How do you cover a greasy patch of protein when it is surrounded by charges? That was the problem posed by this site on a universal stress protein from a Solirubrobacterales bacterium, where exposed hydrophobic side chains sit among glutamates and arginines. Every structure and change in binding described here came from a computational model, and none was measured.

The target sequence: MSTAAPTNAPNTDSAPAGSRVLVLHEPGPAGTAALDLARELDLQEGANLTVVAVVPTAASGSRCGGSALEFNTIVKETVTNELDGARERLGQAAGRTSFELLVEGEDRSPEEWIAAGGFDLVLLPARRRPLRGSGHPAAARLRRATGAEVRIVQRPR

The starting design, a 64-residue minibinder: SVEELKRIVIEALKDLDNKDKVEEARKALLELREKYPDMKVAVPYGGYVHEIPINRLIAFFESL

Predicted starting complex, target first:
Amino acid sequence: MSTAAPTNAPNTDSAPAGSRVLVLHEPGPAGTAALDLARELDLQEGANLTVVAVVPTAASGSRCGGSALEFNTIVKETVTNELDGARERLGQAAGRTSFELLVEGEDRSPEEWIAAGGFDLVLLPARRRPLRGSGHPAAARLRRATGAEVRIVQRPR
Amino acid sequence: SVEELKRIVIEALKDLDNKDKVEEARKALLELREKYPDMKVAVPYGGYVHEIPINRLIAFFESL
């Protein structure tokens, strides 16, 4: 059904066709929207998807006693479960999708990892901000580092 | 209030060596679970917000 999908009518390009697309998965409606867009790109355009989730650094918990380090384990479990949820949301596309857990504080930062991956399109979920506008803290750095199109995906409505 | 109970938990996570705050958080979590057994608590950590199941937070605080 060709329901009013005059492609790209809203003044912006769709994702590059046949491309490598990275999704930075974060919980919440914008993260879900980014996954849904990625699934559509795989389905309609054969995009090669990589979904990543970031585990915050051991360095951020390195100054406290063992209790802070034990909480890092809970955070890693939580992020791992979110990535498993993303796998489930992608359905059939999941079999064609790479899933990566990027731990901060390792040899290569998540941004360096993404930059080395040769992605054509990077989908970042919009984050709520205290001021007007929404964006993502990594967007400018990734635009400079990757040469990829970086697109911030808004929550529905 | 739910929001105050959540704040107690988040403040305890910032100061885990403070036994009074840890005990207050344990109590707050049990009260939250009694009212909302499937709740996830939004916890800021490492530059991200993590939706952590209340039962996992209870287990964490009980392990302290």

At the outset, the binder's strands and helices gathered around the target helix carrying Phe71, Ile74 and Val75, while a loop reached toward the target's Arg127. Each round made substitutions in the baseline, the best binder up to that point, and was compared with it.

## Round 1: position 45

Predicted binding by the tyrosine 45 to methionine variant surpassed that of the starting design. On the binder's first strand, tyrosine had rested against the target's Pro56, Phe71 and Val75 and hydrogen-bonded to Asn72. Methionine kept Phe71 and Val75, perhaps fitting them better with its flexible, nonpolar chain. The binder also shifted, and its His50 left the target's Val75 and formed a hydrogen bond with Glu82. Met45 joined the baseline.

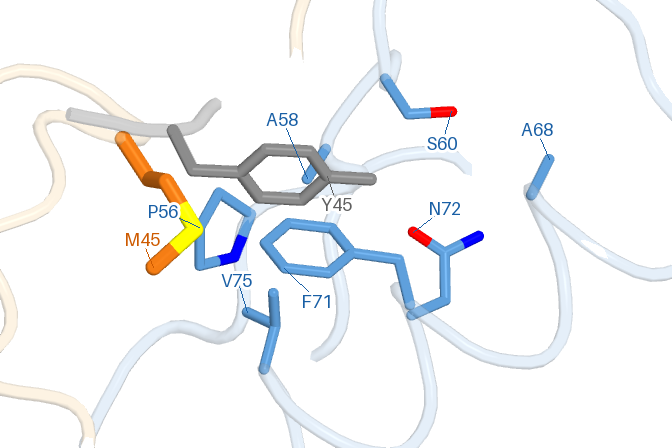
Tyrosine 45 to methionine, with the old side chain in gray, the new one in orange and target residues, including Pro56, Phe71, Asn72 and Val75, in blue. In every panel, a dashed line is a polar contact in that particular model; some don't hold up in repeat predictions, and the text doesn't count them.

## Round 2: position 50

The model placed histidine 50 to aspartate far below the baseline. On the second strand, histidine had been hydrogen-bonding to the target's Glu82. The variant could not be positioned reliably, but a negative charge would plausibly repel that glutamate and suit the nearby hydrophobic surface poorly. His50 stayed.

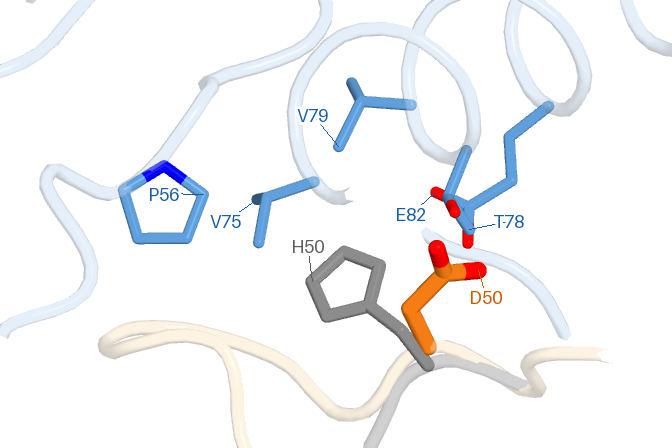
Histidine 50 to aspartate, overlaid on the earlier pose, near the target's Val75, Thr78 and Glu82.

## Round 3: position 47

Changing glycine 47 to glutamate loosened predicted binding. This loop residue kept its backbone hydrogen bond to the target's Arg127 and added a salt bridge with Arg141 and contact with Pro137, but its charge came close to Glu111. The binder shifted too: its Ile52 left the target's Ile74, and its Tyr48 traded Glu26 and Pro27 for Val54. Repulsion and rearrangement may have outweighed the gains, and the substitution was dropped.

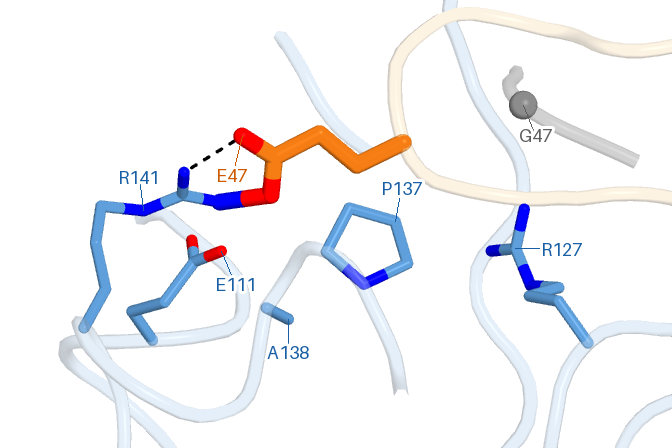
Glycine 47 to glutamate among the target's Glu111, Arg127, Pro137 and Arg141.

## Round 4: positions 17 and 51

With aspartate 17 to asparagine and glutamate 51 to alanine, predicted binding fell far short of the baseline. The binder's Asp17, in a loop, had touched the target's Cys64, while Glu51, on the second strand, only grazed Thr78. Each substitution removed a negative charge, but no dependable pose emerged and their effects could not be separated. Neither was kept.

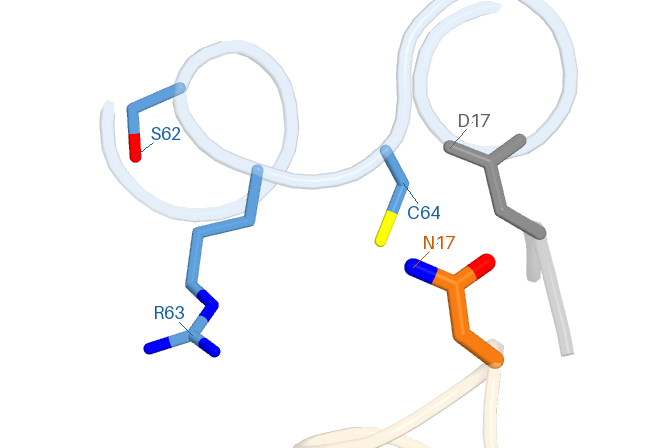
Aspartate 17 to asparagine beside the target's Ser62, Arg63 and Cys64.

## Round 5: position 56

Arginine 56 to tyrosine ranked far below the baseline in the model. From the binder's third helix, arginine had done two jobs, laying its chain against the target's Ile74 and forming a salt bridge with Glu77. Tyrosine offers hydrophobic surface but no positive charge, a likely reason for the drop, though the variant's placement was uncertain. Arg56 remained.

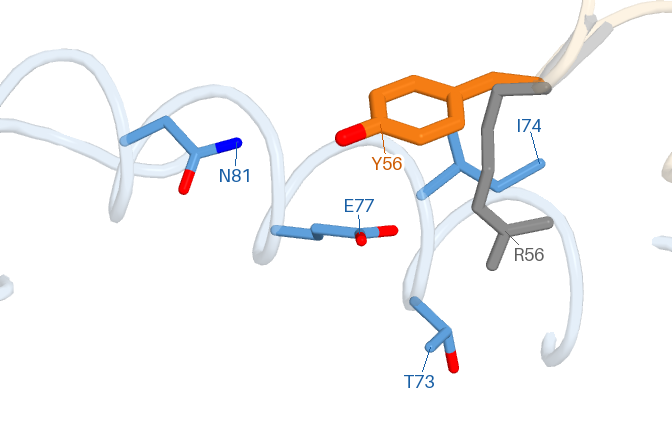
Arginine 56 to tyrosine, overlaid on the earlier pose, near the target's Ile74 and Glu77.

## Round 6: position 56

Introducing arginine 56 to glutamine made predicted binding much looser, again without a trustworthy pose. Glutamine is flexible and polar, but it is shorter than arginine and cannot form a salt bridge with the target's Glu77. Two very different neutral replacements had now fared badly, suggesting that the charge mattered. The baseline was unchanged.

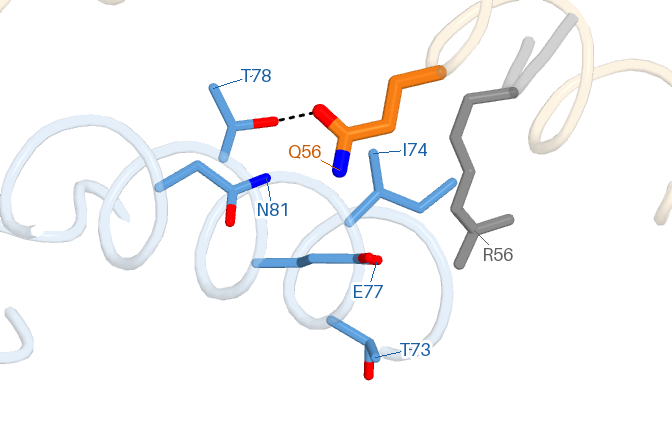
Arginine 56 to glutamine near the target's Ile74, Glu77 and Thr78.

## Round 7: position 17

Predicted binding by the aspartate 17 to histidine variant trailed the baseline. Aspartate had sat against the target's Cys64, next to the positively charged Arg63, so a largely neutral ring may have given up a helpful attraction. That would also fit round 4, but the model could not settle on a pose to support it. Asp17 was retained.

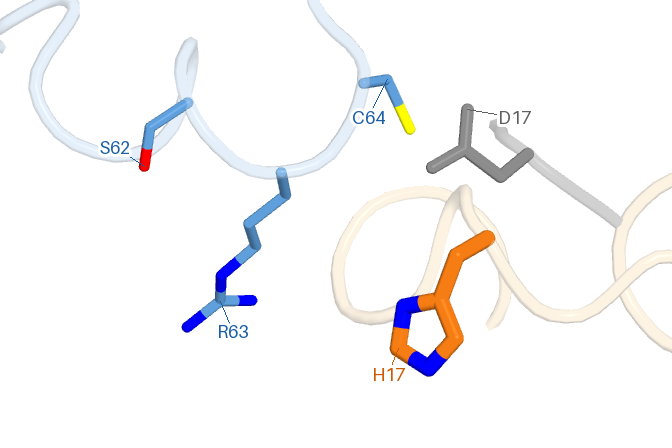
Aspartate 17 to histidine beside the target's Arg63 and Cys64.

## Round 8: positions 13 and 56

The model put leucine 13 to valine, paired with arginine 56 to glutamine, far below the baseline. Leu13 had reached from the binder's first helix to the target's Phe71, and valine has less reach. However, Gln56 alone had already caused a large drop, and there was no reliable pose, so little could be learned about valine. Both were discarded.

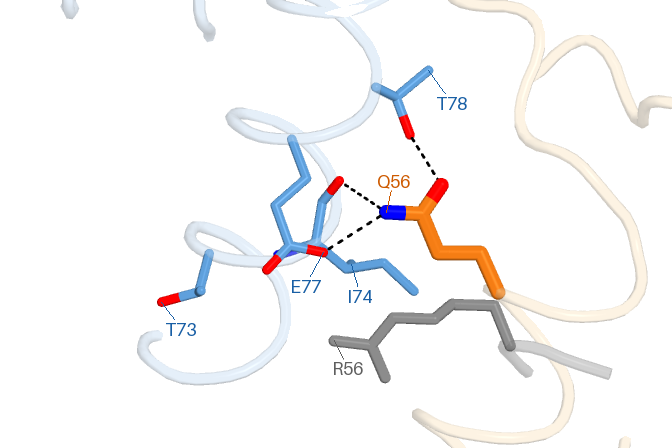
Arginine 56 to glutamine in the double variant, with the target's Ile74 and Glu77.

## Round 9: position 52

Replacing isoleucine 52 with lysine sharply weakened predicted binding. Isoleucine, on the second strand, had nestled against the target's Phe71 and Ile74. The model found no convincing arrangement for lysine, probably because burying its charge against those hydrophobic residues would be costly. Ile52 stayed.

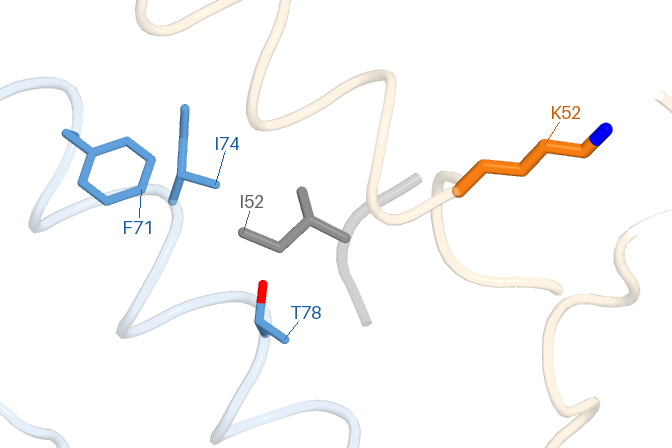
Isoleucine 52 to lysine, overlaid on the earlier pose, near the target's Phe71, Ile74 and Thr78.

## Round 10: positions 48 and 60

The variant combining tyrosine 48 to tryptophan and phenylalanine 60 to isoleucine lagged far behind the baseline in predicted binding. The binder's second-strand Tyr48 had met the target's Glu26, Pro27 and Arg127, and its third-helix Phe60 had covered Glu70, Phe71 and Ile74. Enlarging one ring or losing the other could have spoiled the fit, but the unresolved pose offered no way to choose. Neither was carried forward.

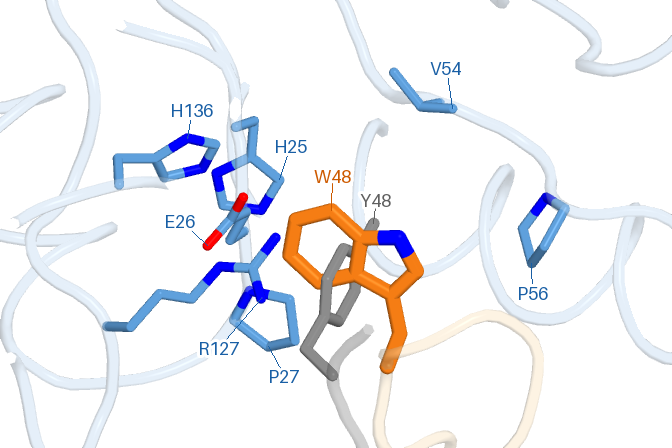
Tyrosine 48 to tryptophan near the target's Glu26, Pro27, Val54 and Arg127.

## Round 11: position 64

Leucine 64 to phenylalanine came out below the baseline in the model. The binder's terminal residue had leaned on the target's Ser67. A rigid ring may be awkward against so small a partner, but with the pose in doubt, the contacts did not explain the loss. Leu64 was kept.

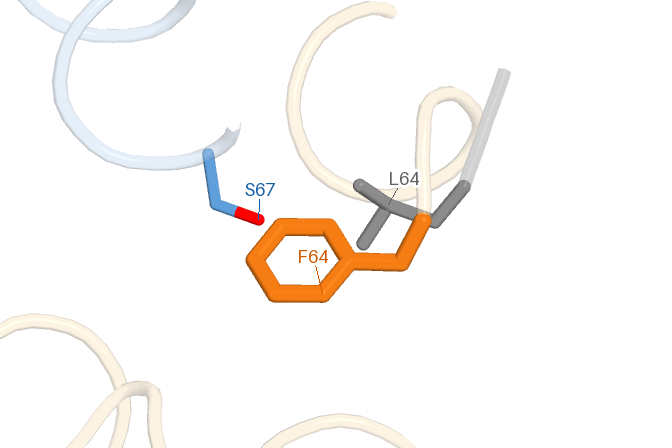
Leucine 64 to phenylalanine beside the target's Ser67.

## Round 12: position 16

Changing leucine 16 to glutamine made predicted binding far looser. This binder loop residue had also rested on the target's Ser67, near the hydrophobic patch. A polar amide may cover that edge less well than leucine, or support the loop less well, although no firm pose was available to check. The baseline kept Leu16.

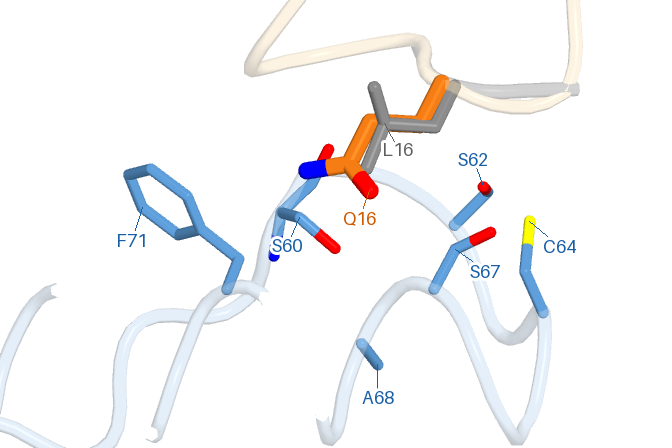
Leucine 16 to glutamine, overlaid on the earlier pose, near the target's Cys64, Ser67 and Phe71.

## Round 13: positions 14 and 51

Predicted binding with lysine 14 to arginine and glutamate 51 to proline fell behind the baseline. Lys14, in the binder's first helix, had no lasting contact with the target, and Glu51 only brushed Thr78. Proline can disrupt a strand because it lacks a backbone NH, but the paired changes and uncertain pose left the cause open. Both were set aside.

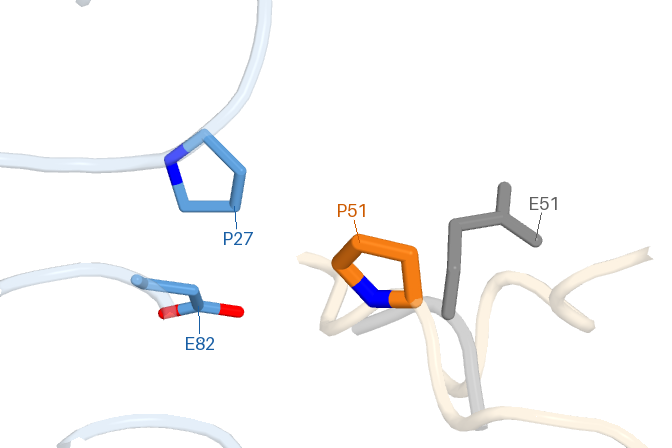
Glutamate 51 to proline with the target's Pro27 and Glu82.

## Round 14: position 49

The model placed valine 49 to leucine about level with the baseline. Valine, on the second strand, had made no consistent contact with the target, and leucine only skimmed Pro27. The extra carbon apparently found little to bury, and Val49 stayed.

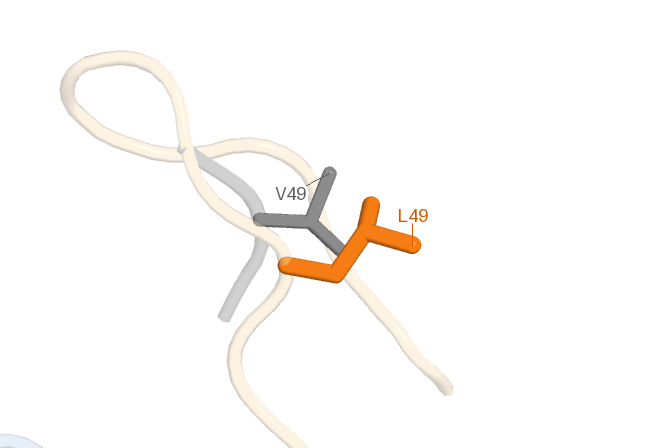
Valine 49 to leucine, with no target residue near enough to be drawn.

## Round 15: position 50

Introducing histidine 50 to valine made predicted binding much tighter. The hydrogen bond to the target's Glu82 disappeared, and valine settled against Pro56, Val75 and Thr78. As the binder shifted, its Tyr48 moved from the target's Glu26 and Pro27 to Val54, its Glu51 met Pro27, and its Ile52 left Ile74.

Taken with the aspartate result, this suggested that position 50 was better used for covering hydrophobic surface than for polar contact. Valine's branched shape also suits a strand. Val50 entered the baseline.

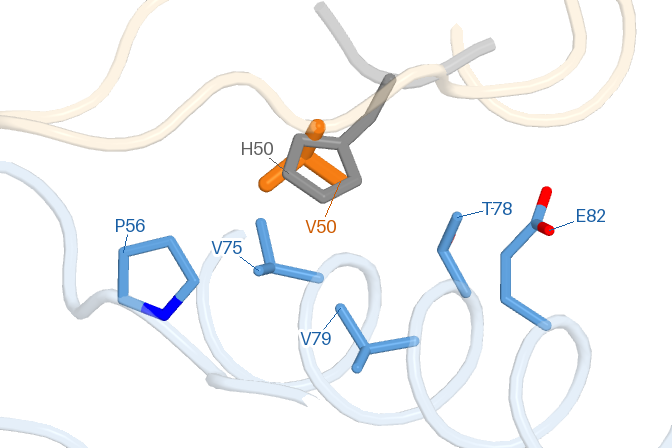
Histidine 50 to valine among the target's Pro56, Val75, Thr78 and Glu82.

## Round 16: position 45

Predicted binding by the methionine 45 to alanine variant trailed far behind the new baseline. Methionine had by now spread across the target's Pro56, Thr57, Ala58, Phe71 and Val75, whereas alanine reached only Pro56. Contacts also reshuffled elsewhere, with the binder's Leu57 meeting Phe71 and its Ser63 losing a hydrogen bond to Glu70. Being nonpolar was apparently not enough without the length to fill this space, and Met45 remained.

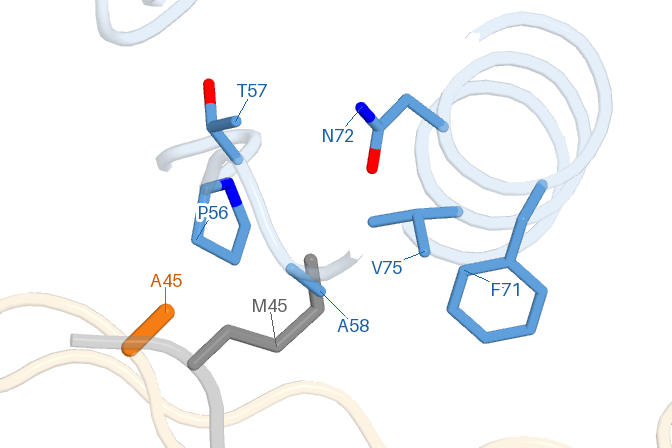
Methionine 45 to alanine near the target's Pro56, Ala58, Phe71 and Val75.

## Round 17: positions 14 and 47

Together, lysine 14 to arginine and glycine 47 to glutamate ranked above the baseline in the model. The binder's Arg14, like the lysine before it, made no sustained target contact. Its Glu47 kept the backbone hydrogen bond to the target's Arg127 and formed a salt bridge with Arg141, while lying close to Glu111.

The same glutamate had lowered predicted binding in round 3. Perhaps the Val50 pose accommodated it better, but Arg14 arrived with it, so neither could take sole credit. Both joined the baseline.

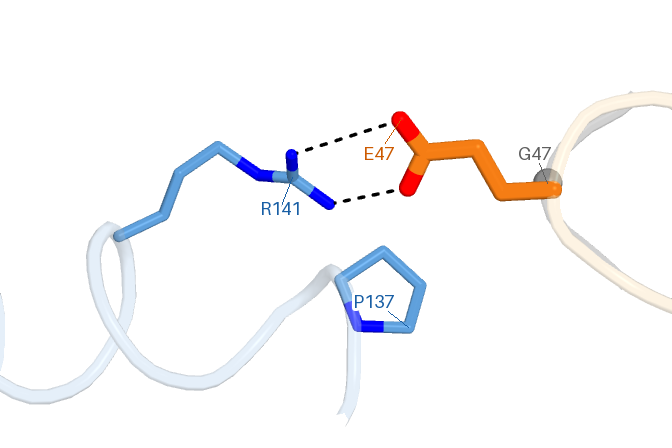
Glycine 47 to glutamate with the target's Pro137 and Arg141.

## Round 18: positions 47 and 53

Making both glutamate 47 to glycine and proline 53 to serine greatly loosened predicted binding. Glycine preserved the backbone bond to the target's Arg127 but gave up both the Arg141 salt bridge and the like-charge approach to Glu111, which now hydrogen-bonded to the binder's Tyr48. Serine lost proline's faint contact with the target's Thr78 and may have relaxed the second strand. Either substitution could have contributed, and neither was kept.

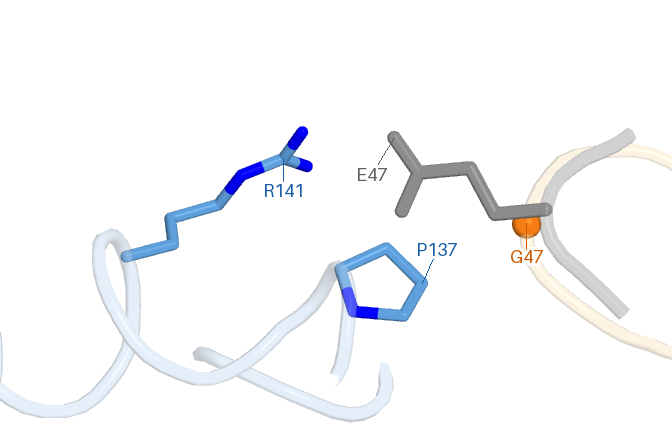
Glutamate 47 to glycine with the target's Pro137 and Arg141.

## What this target wants

The best design came from round 17 and carried Arg14, Met45, Glu47 and Val50. Its predicted binding was far better than the starting design's, and its interface was modelled with confidence.

The final sequence: SVEELKRIVIEALRDLDNKDKVEEARKALLELREKYPDMKVAVPMGEYVVEIPINRLIAFFESL

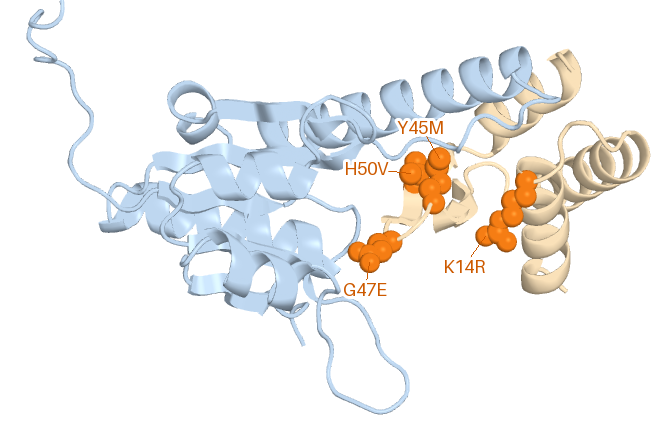
The final complex, with the target in pale blue, the binder in pale orange and the side chains that differ from the start as orange spheres.

The predictions favored a well-filled hydrophobic center. That meant a long, flexible side chain at binder position 45, stretching from the target's Pro56 to Phe71 and Val75, and a compact, branched one at 50, against Pro56, Val75 and Thr78. The binder's Leu13, Ile52 and Phe60 also surrounded the target's Phe71, while its Tyr48 covered Val54 and Pro56 and its Leu16 covered Ser67. Positions 13, 48 and 60 were never varied alone, so their preferences were less certain.

At the rim, the predictions favored complementary charges: the binder's Arg56 against the target's Glu77, and its Asp17, which in the final model formed a salt bridge with Arg63. Glutamate at binder position 47, facing the target's Arg141, was a conditional choice, favored only alongside Val50 and Arg14.

The model argued against shrinking binder position 45, putting aspartate at 50 or lysine at 52, making 16 polar, adding a ring at 64, or removing the charge at 17 or 56. Overall, it favored close nonpolar packing around the target's Phe71 and Val75, even at the cost of a hydrogen bond, with charges kept to the edge.